# Editing a minibinder against CbiA2

The target was CbiA2, hydrogenobyrinic acid a,c-diamide synthase (glutamine-hydrolysing), and the starting design was an 88-residue minibinder. Nothing here was made or assayed, so all structures and binding outcomes are predictions.

Target sequence: MSLKLAIGGKGGVGKTTITSLIARCIAALDKDTKVIAIDADPVANLAAGLGIDESKPITPVSELSDLIAERTGAQPGTMGGFFTLNPKVDDIPDRFSIEKDGVKLLVMGTVQQGGSGCICPESTILKALMNHLVLARNEVVIMDMEAGVEHLGRATSGSVDALIVVVNPGKRSRVAADKIRKLGQDIGIKNIVVLGNRVKSEEDRQLIKDSMPGYQILGFIPEMDEIVTSDRNGTRPFDDINQIPEELKDITKKLIKLSS

Starting design: GPWETYDFKYVILELRDMGEFTNVEITLNLKAPPADIRKRLKEALQFAIDKGLALDLDKDAARILELARKDDGDELTVGAAVPKKKNQ

Predicted starting complex, target first:
């Protein structure tokens, strides 16, 4: 099953926890369903939500200096020389990911020269890898807007099946959600959907609905003690997959239908 | 700035002006005879030099051809961030 999902939301909205739960739910639907979750760096907390042992460091792809030099022909951090822009990357998801319960975690990392616009070996590898994940692979790929989408061109972004905008009832979150929606449209994502999080009441649901008029609402996730406690403790919520709330299972079923 | 594309037969040159430097992308059709690739690559590099980019025709052509020799595919794309020439 091929399904390419991007997730956006204001910092503190619960995006990382929701990303891990959706990935785990998709993987649980069928043991033959393969899921790749994309994270920006090892401290972005997807590992904890997936239940991956954080005592062993995860090297971001952007910091694999020997691999980058081998595949591009240029040492990271160098400028002024020609290097390969279409490096071989198809082996990277299997070699440098960590798997638990049917979900592979791949940590992309960041490039410090962001904003300059310079072509560099690190960004070249990340761009090639993201294009490969979106265009060439048949897995479910779930990525954060910052971790994955920044490396996509408009043509590749058009192959993303949905941008999920996570929003809380608070006004700052609702304002940020509108900006993330506009960014998704600007980069060519055709299907933008809303997921309400930390919803306490019907009034909260209505605030979210009113803030995103005309957009499909995948569902609403209530504020849950298990999620709050797991985030506080750095552990994964609902360690037994059968304990995952029906709201999340229903949202997952809707997302899977986009692959057809 | 926008990307500008220039076709030198077996070699495509793409330039994007970023202000103090230009992003340069060069795509080689590796199915063409090596002598033709070398000729068209030097034409493309000379064109970029004439537009004011700080390239070295012989050194940069040799570097790109080295990358092409190691590539076993039908097409190679290479890139660099190239500064503009200083006014003399």
């Amino acid at each position: 099953m091929s399904l390419k999902l991007a997730i956006g939301g204001k910092g503190g909205v619960g995006k990382t926890t929701i990303t891990s739960l959706i990935a785990r739910c998709i993987a649980a639907l069928d043991k033959d369903t393969k899921v790749i979750a994309i994270d920006a760096d090892p401290v972005a907390n997807l590992a904890a939500g997936l239940g991956i042992d954080e005592s062993k460091p995860i090297t971001p792809v952007s910091e694999l200096s020997d691999l980058i030099a081998e595949r591009t022909g240029a040492q990271p951090g160098t400028m002024g020389g020609f290097f390969t822009l279409n490096p071989k990357v198809d082996d990277i998801p299997d070699r440098f990911s960590i798997e638990k319960d049917g979900v592979k975690l791949l940590v992309m990392g960041t490039v410090q020269q962001g904003g300059s616009g310079c072509i560099c070996p690190e960004s070249t590898i990340l761009k090639a890898l993201m294009n490969h994940l979106v265009l060439a692979r048949n897995e479910v790929v779930i990525m954060d807007m910052e971790a994955g989408v920044e490396h996509l061109g408009r043509a590749t972004s058009g192959s993303v099946d949905a941008l999920i905008v996570v929003v809380n009832p608070g006004k700052r979150s609702r304002v940020a959600a509108d900006k993330i929606r506009k960014l998704g449209q600007d980069i060519g994502i055709k299907n933008i959907v809303v997921l309400g999080n930390r919803v306490k009441s019907e009034e909260d649901r209505q605030l979210i609905k009113d803030s995103m008029p005309g957009y499909q609402i995948l569902g609403f996730i209530p504020e849950m003690d298990e999620i709050v406690t797991s985030d506080r403790n750095g552990t994964r919520p609902f360690d037994d997959i059968n304990q995952i709330p029906e709201e999340l299972k229903d949202i997952t079923k809707k997302l899977i239908k986009l692959s057809s | 700035g926008p990307w500008e594309t220039y076709d030198f037969k077996y070699v495509i040159l793409e330039l994007r002006d970023m202000g103090e430097f230009t992003n340069v992308e060069i795509t080689l059709n590796l199915k063409a005879p090596p002598a033709d690739i070398r000729k068209r690559l030097k034409e493309a590099l000379q064109f970029a030099i004439d537009k004011g980019l700080a390239l070295d025709l012989d050194k940069d052509a040799a570097r790109i051809l080295e990358l092409a020799r190691k590539d076993d595919g039908d097409e190679l794309t290479v890139g660099a961030a190239v500064p503009k020439k200083k006014n003399q």

The binder lay against two target loops. In its fourth strand, Thr77 and Gly79 paired backbone to backbone with target Leu85 and Phe83. Binder Val24, Ile26, Leu55, Asp60, Ile64, Val78 and Ala80 surrounded target Phe82, while binder Arg63 hydrogen-bonded to the backbone of target Gly73 and Phe82. Binder Met18, Phe21 and Asn23 met the other loop, at target Gly117 to Ile119.

Each round was compared with the template, the best design up to that point.

## Round 1: M18L+L55I+I64W

M18L+L55I+I64W was a far poorer predicted binder and was discarded. Binder Leu18 added target Cys118 to methionine's contact with Gly117, but loop residue 55 now only grazed target Phe82. Trp64, in the second helix, still met that ring, while binder Ile26 and Val78 lost it and Leu67 lost target Phe83. The bulky indole may have crowded the pocket, although no edit was isolated here.

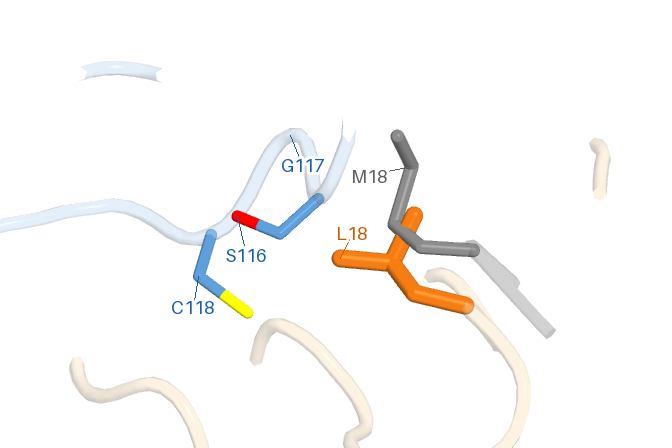
M18L beside target Ser116, Gly117 and Cys118, with the old side chain gray, the new one orange and target residues blue. These views use one predicted model apiece and draw its polar contacts as dashes; a bond that most other predictions lack is treated as absent in the text.

## Round 2: A80K

A80K left predicted binding about the same and was not kept. On the fourth strand, lysine retained alanine's contact with target Phe82 and added Gly81, probably through its long aliphatic stem. Elsewhere, binder Met18 lost target Gly117.

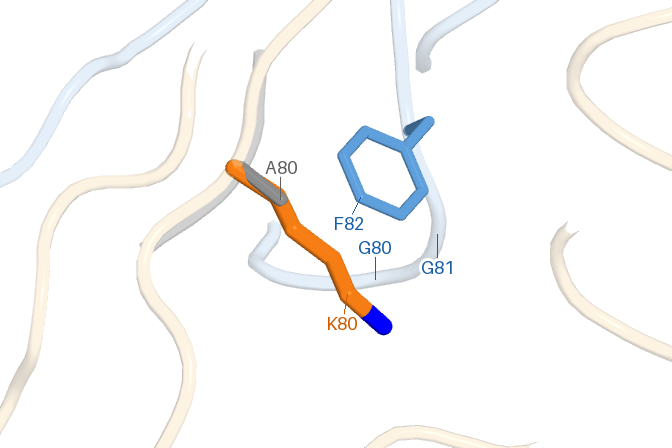
A80K with target Gly80, Gly81 and Phe82.

## Round 3: L55I

With L55I alone, the design was neither a better nor a poorer predicted binder, and the template stood. Leucine had rested against target Phe82, whereas isoleucine made no consistent target contact. That contact seemed dispensable, and this edit by itself did not account for the loss in round 1.

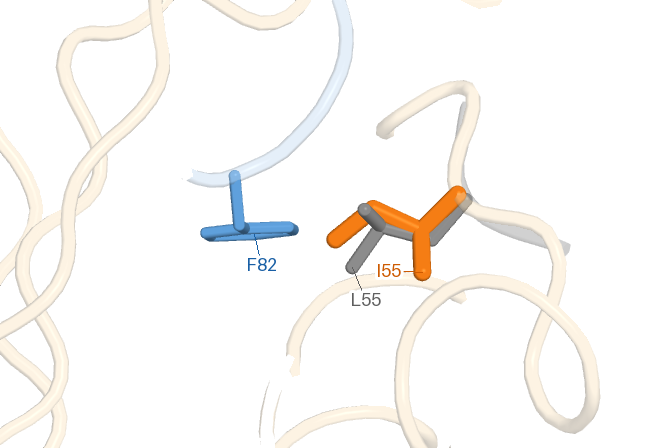
L55I near target Phe82.

## Round 4: L45I

L45I gave a comparable predicted binder and was set aside. Binder Leu45, in the first helix, had only brushed target Phe82, and isoleucine had no lasting contact, so there was probably little to lose.

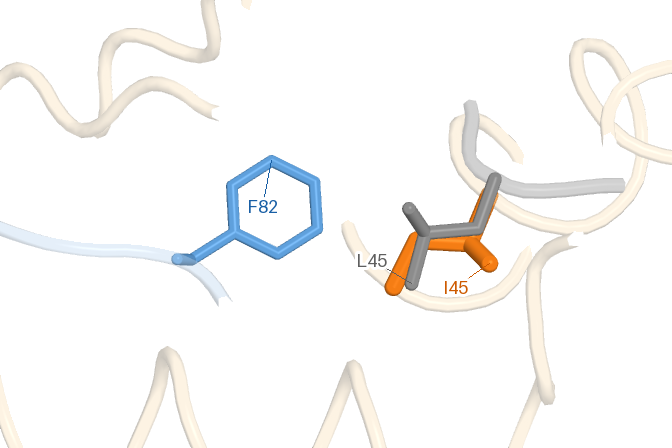
L45I near target Phe82.

## Round 5: D60F+T77S+V78N

A much poorer predicted binder came from D60F+T77S+V78N, which was dropped. Binder Asp60 had lain against target Phe82, Thr77 against Leu85, and Val78 against both Phe82 and Phe83. The variant could not be placed reliably, leaving its contacts unknown. Polar asparagine beside the aromatic rings and added bulk at position 60 were both plausible causes.

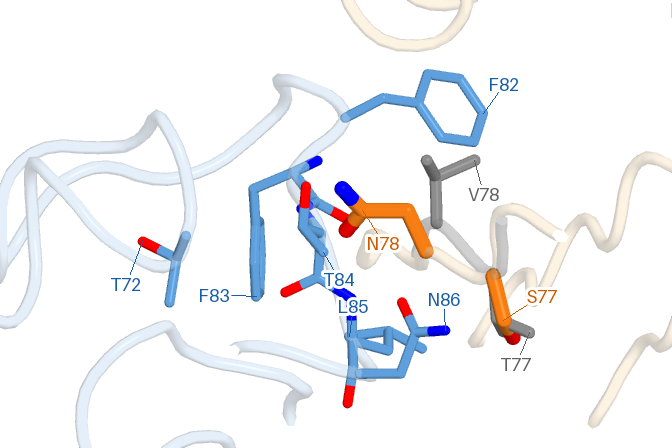
V78N and T77S laid onto the template's pose, with target Thr72 and Phe82 through Asn86.

## Round 6: F21K+I26L+L76K

F21K+I26L+L76K was also discarded as a far poorer predicted binder. In the third strand, binder Phe21 had covered target Cys118 and Ile26 had met Phe82, while fourth-strand Leu76 lightly touched target Thr84 and Asn86. No dependable binding pose emerged. Replacing two hydrophobic side chains with charged ones may have harmed the interface or the fold, but the edits could not be separated.

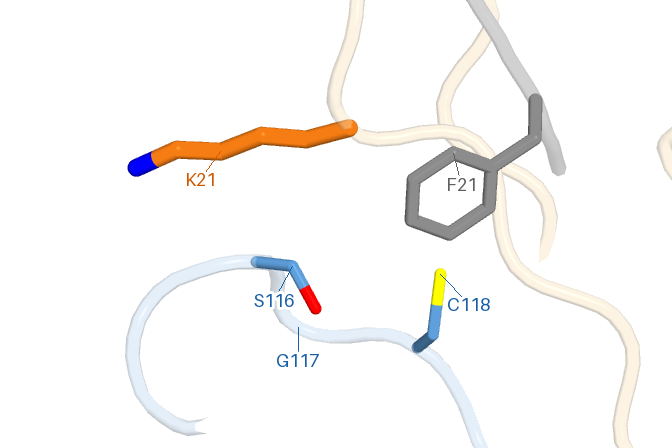
F21K laid onto the template's pose, near target Ser116, Gly117 and Cys118.

## Round 7: G79V

The single edit G79V made a much poorer predicted binder and was rejected. Binder Val79 kept glycine's backbone hydrogen bond with target Phe83 and added packing against Phe83, Leu85 and Ile119, while binder Glu25 lost target Leu85. The extra contact may have amounted to crowding: glycine probably left room for target side chains that a branched residue took away.

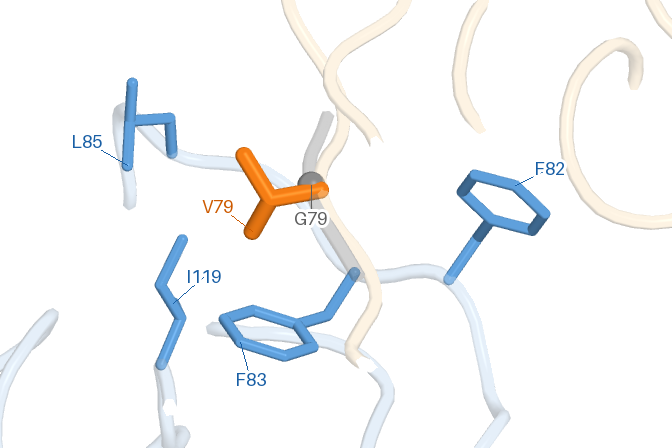
G79V among target Phe82, Phe83, Leu85 and Ile119.

## Round 8: I64V

I64V was an essentially equivalent predicted binder and was not adopted. The smaller valine still met target Phe82, and binder Leu45 and Leu67 now packed against the ring too, perhaps compensating for the missing methyl group. Binder Glu75 also gained a backbone hydrogen bond to target Asn86.

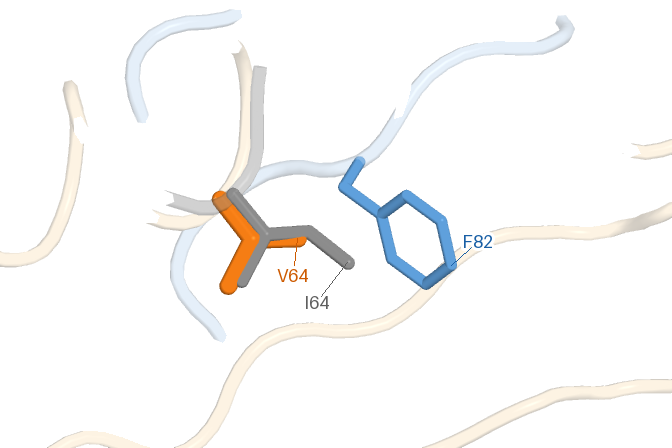
I64V beside target Phe82.

## Round 9: R63V+V78S+G79V

R63V+V78S+G79V proved a far poorer predicted binder, so the template stayed. The edits removed binder Arg63's hydrogen-bonding side chain and put a polar serine where Val78 had met target Phe82 and Phe83. No trustworthy pose was obtained. G79V had been very costly alone, so the other edits could not be judged.

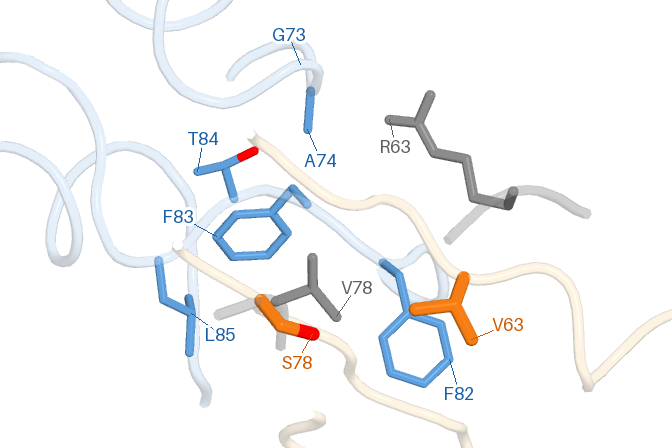
V78S and R63V laid onto the template's pose, with target Gly73, Ala74 and Phe82 through Leu85.

## Round 10: T77Q

Predicted binding hardly moved with T77Q, which was not carried forward. Glutamine preserved threonine's backbone pairing and packing with target Leu85 and also touched Asn86. The backbones of binder Gln77 and Glu75 both gained hydrogen bonds to that asparagine. Strand pairing uses main-chain atoms, which may explain the tolerance.

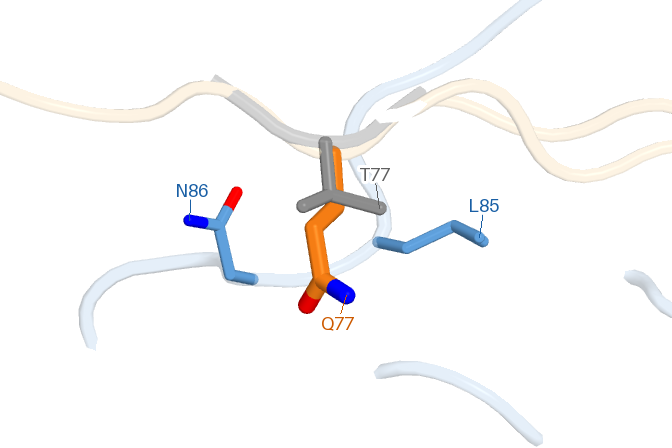
T77Q beside target Leu85 and Asn86.

## Round 11: Y10N+M18I+A81P

Y10N+M18I+A81P was a better predicted binder and became the template. Binder loop position 10 had no steady target contact before or after. Ile18 added target Cys118 to methionine's contact with Gly117. On the fourth strand, Pro81 packed against Cys118, where alanine had only skimmed target Gly80, Cys118 and Ile119.

Closer nonpolar cover of the cysteine may have helped, as might proline's rigidity. No edit could be credited individually, however, and Leu18 had reached the same cysteine in the much poorer round 1 variant.

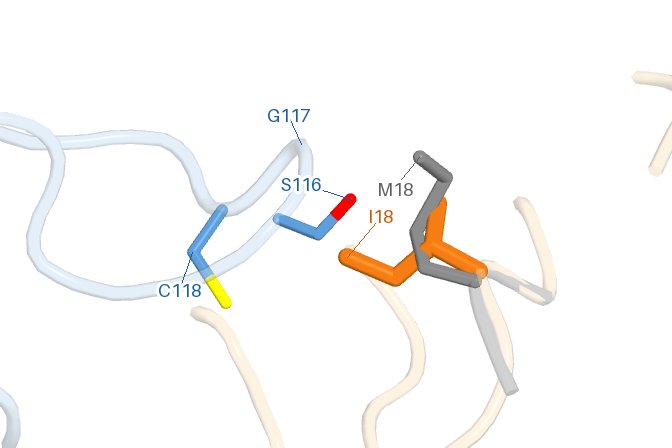
M18I beside target Ser116, Gly117 and Cys118.

## Round 12: E25A+R63L+L67M

Against the new template, E25A+R63L+L67M was a similar predicted binder and was not retained. Binder Ala25 kept only a trace of glutamate's contact with target Leu85. Leu63 lost arginine's hydrogen bonds to the backbone of target Gly73 and Phe82, while Met67, on the same helix, added Phe82 to leucine's contact with Phe83. Either the lost interactions mattered little or the flexible methionine offset them.

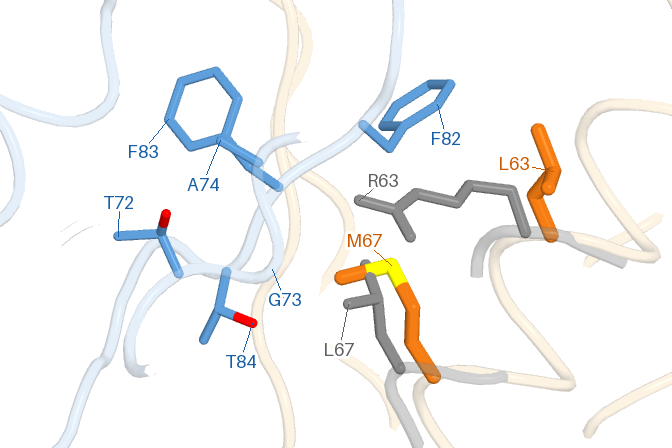
L67M and R63L with target Thr72, Gly73, Ala74, Phe82, Phe83 and Thr84.

## Round 13: D71Y

D71Y yielded a better predicted binder and took over as the template. Binder Asp71, in a loop, had made no sustained target contact. Tyrosine packed against target Thr84 and Asn86 and hydrogen-bonded to Asn86, including its backbone. Binder Phe21 also gained target Met79, and Leu67 gained Phe82. A long ring tipped with a hydroxyl seemed to suit this polar patch, which the short aspartate had not reached.

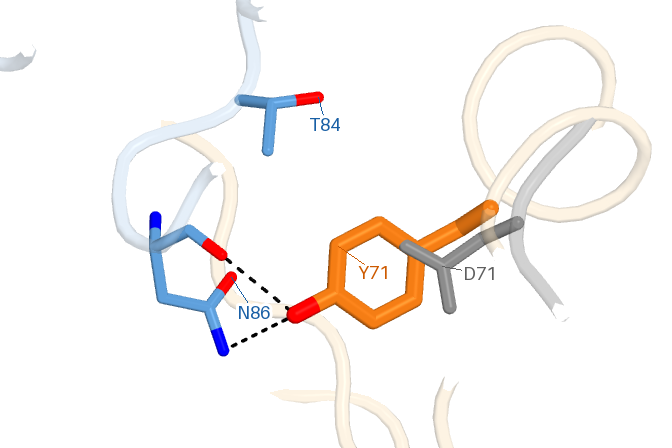
D71Y beside target Thr84 and Asn86.

## Round 14: A54D

A54D produced no appreciable change in predicted binding and was not kept. Neither alanine nor aspartate at this binder loop position held a target contact, so the new charge presumably stayed clear of the interface.

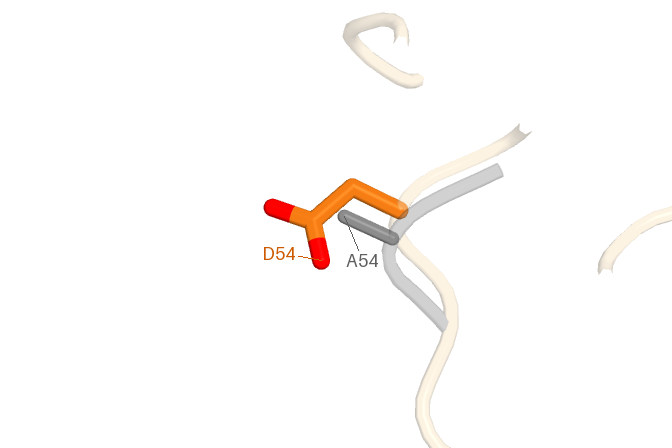
A54D, with no target residue close enough to be drawn.

## The final design and what the predictions favor

The best design carried Y10N+M18I+D71Y+A81P. It was a better predicted binder than the starting design, with a confidently modelled interface.

Final design: GPWETYDFKNVILELRDIGEFTNVEITLNLKAPPADIRKRLKEALQFAIDKGLALDLDKDAARILELARKYDGDELTVGAPVPKKKNQ

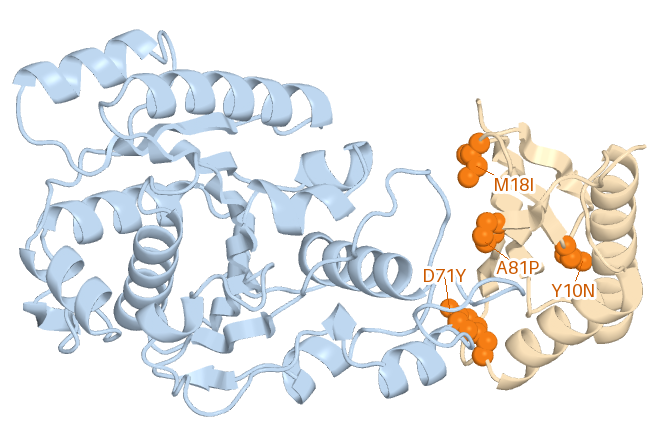
The final complex, with the target pale blue, the binder pale orange and side chains that differ from the start as orange spheres.

The predictions favored a binder strand paired with target Phe83 and Leu85, with glycine at binder position 79 and either threonine or glutamine at 77. Target Phe82 and Phe83 sat against mostly aliphatic side chains, including binder Val24, Ile26, Leu67, Val78 and isoleucine or valine at 64.

Tyrosine at binder position 71, offering both packing and hydrogen bonds at target Thr84 and Asn86, was the only edit to improve predicted binding by itself. At the other loop, the favored design covered target Cys118 with nonpolar Ile18, Phe21 and Pro81, while binder Asn23 hydrogen-bonded to the backbone of target Gly117. Binder positions 45, 54, 55 and 80 tolerated the substitutions tried.

The clearest thing to avoid was valine at binder position 79, despite its added contacts. Tryptophan at 64, phenylalanine at 60, polar residues at 78 and lysine at 21 or 76 also warranted caution, though each appeared only alongside other edits in much poorer predicted binders.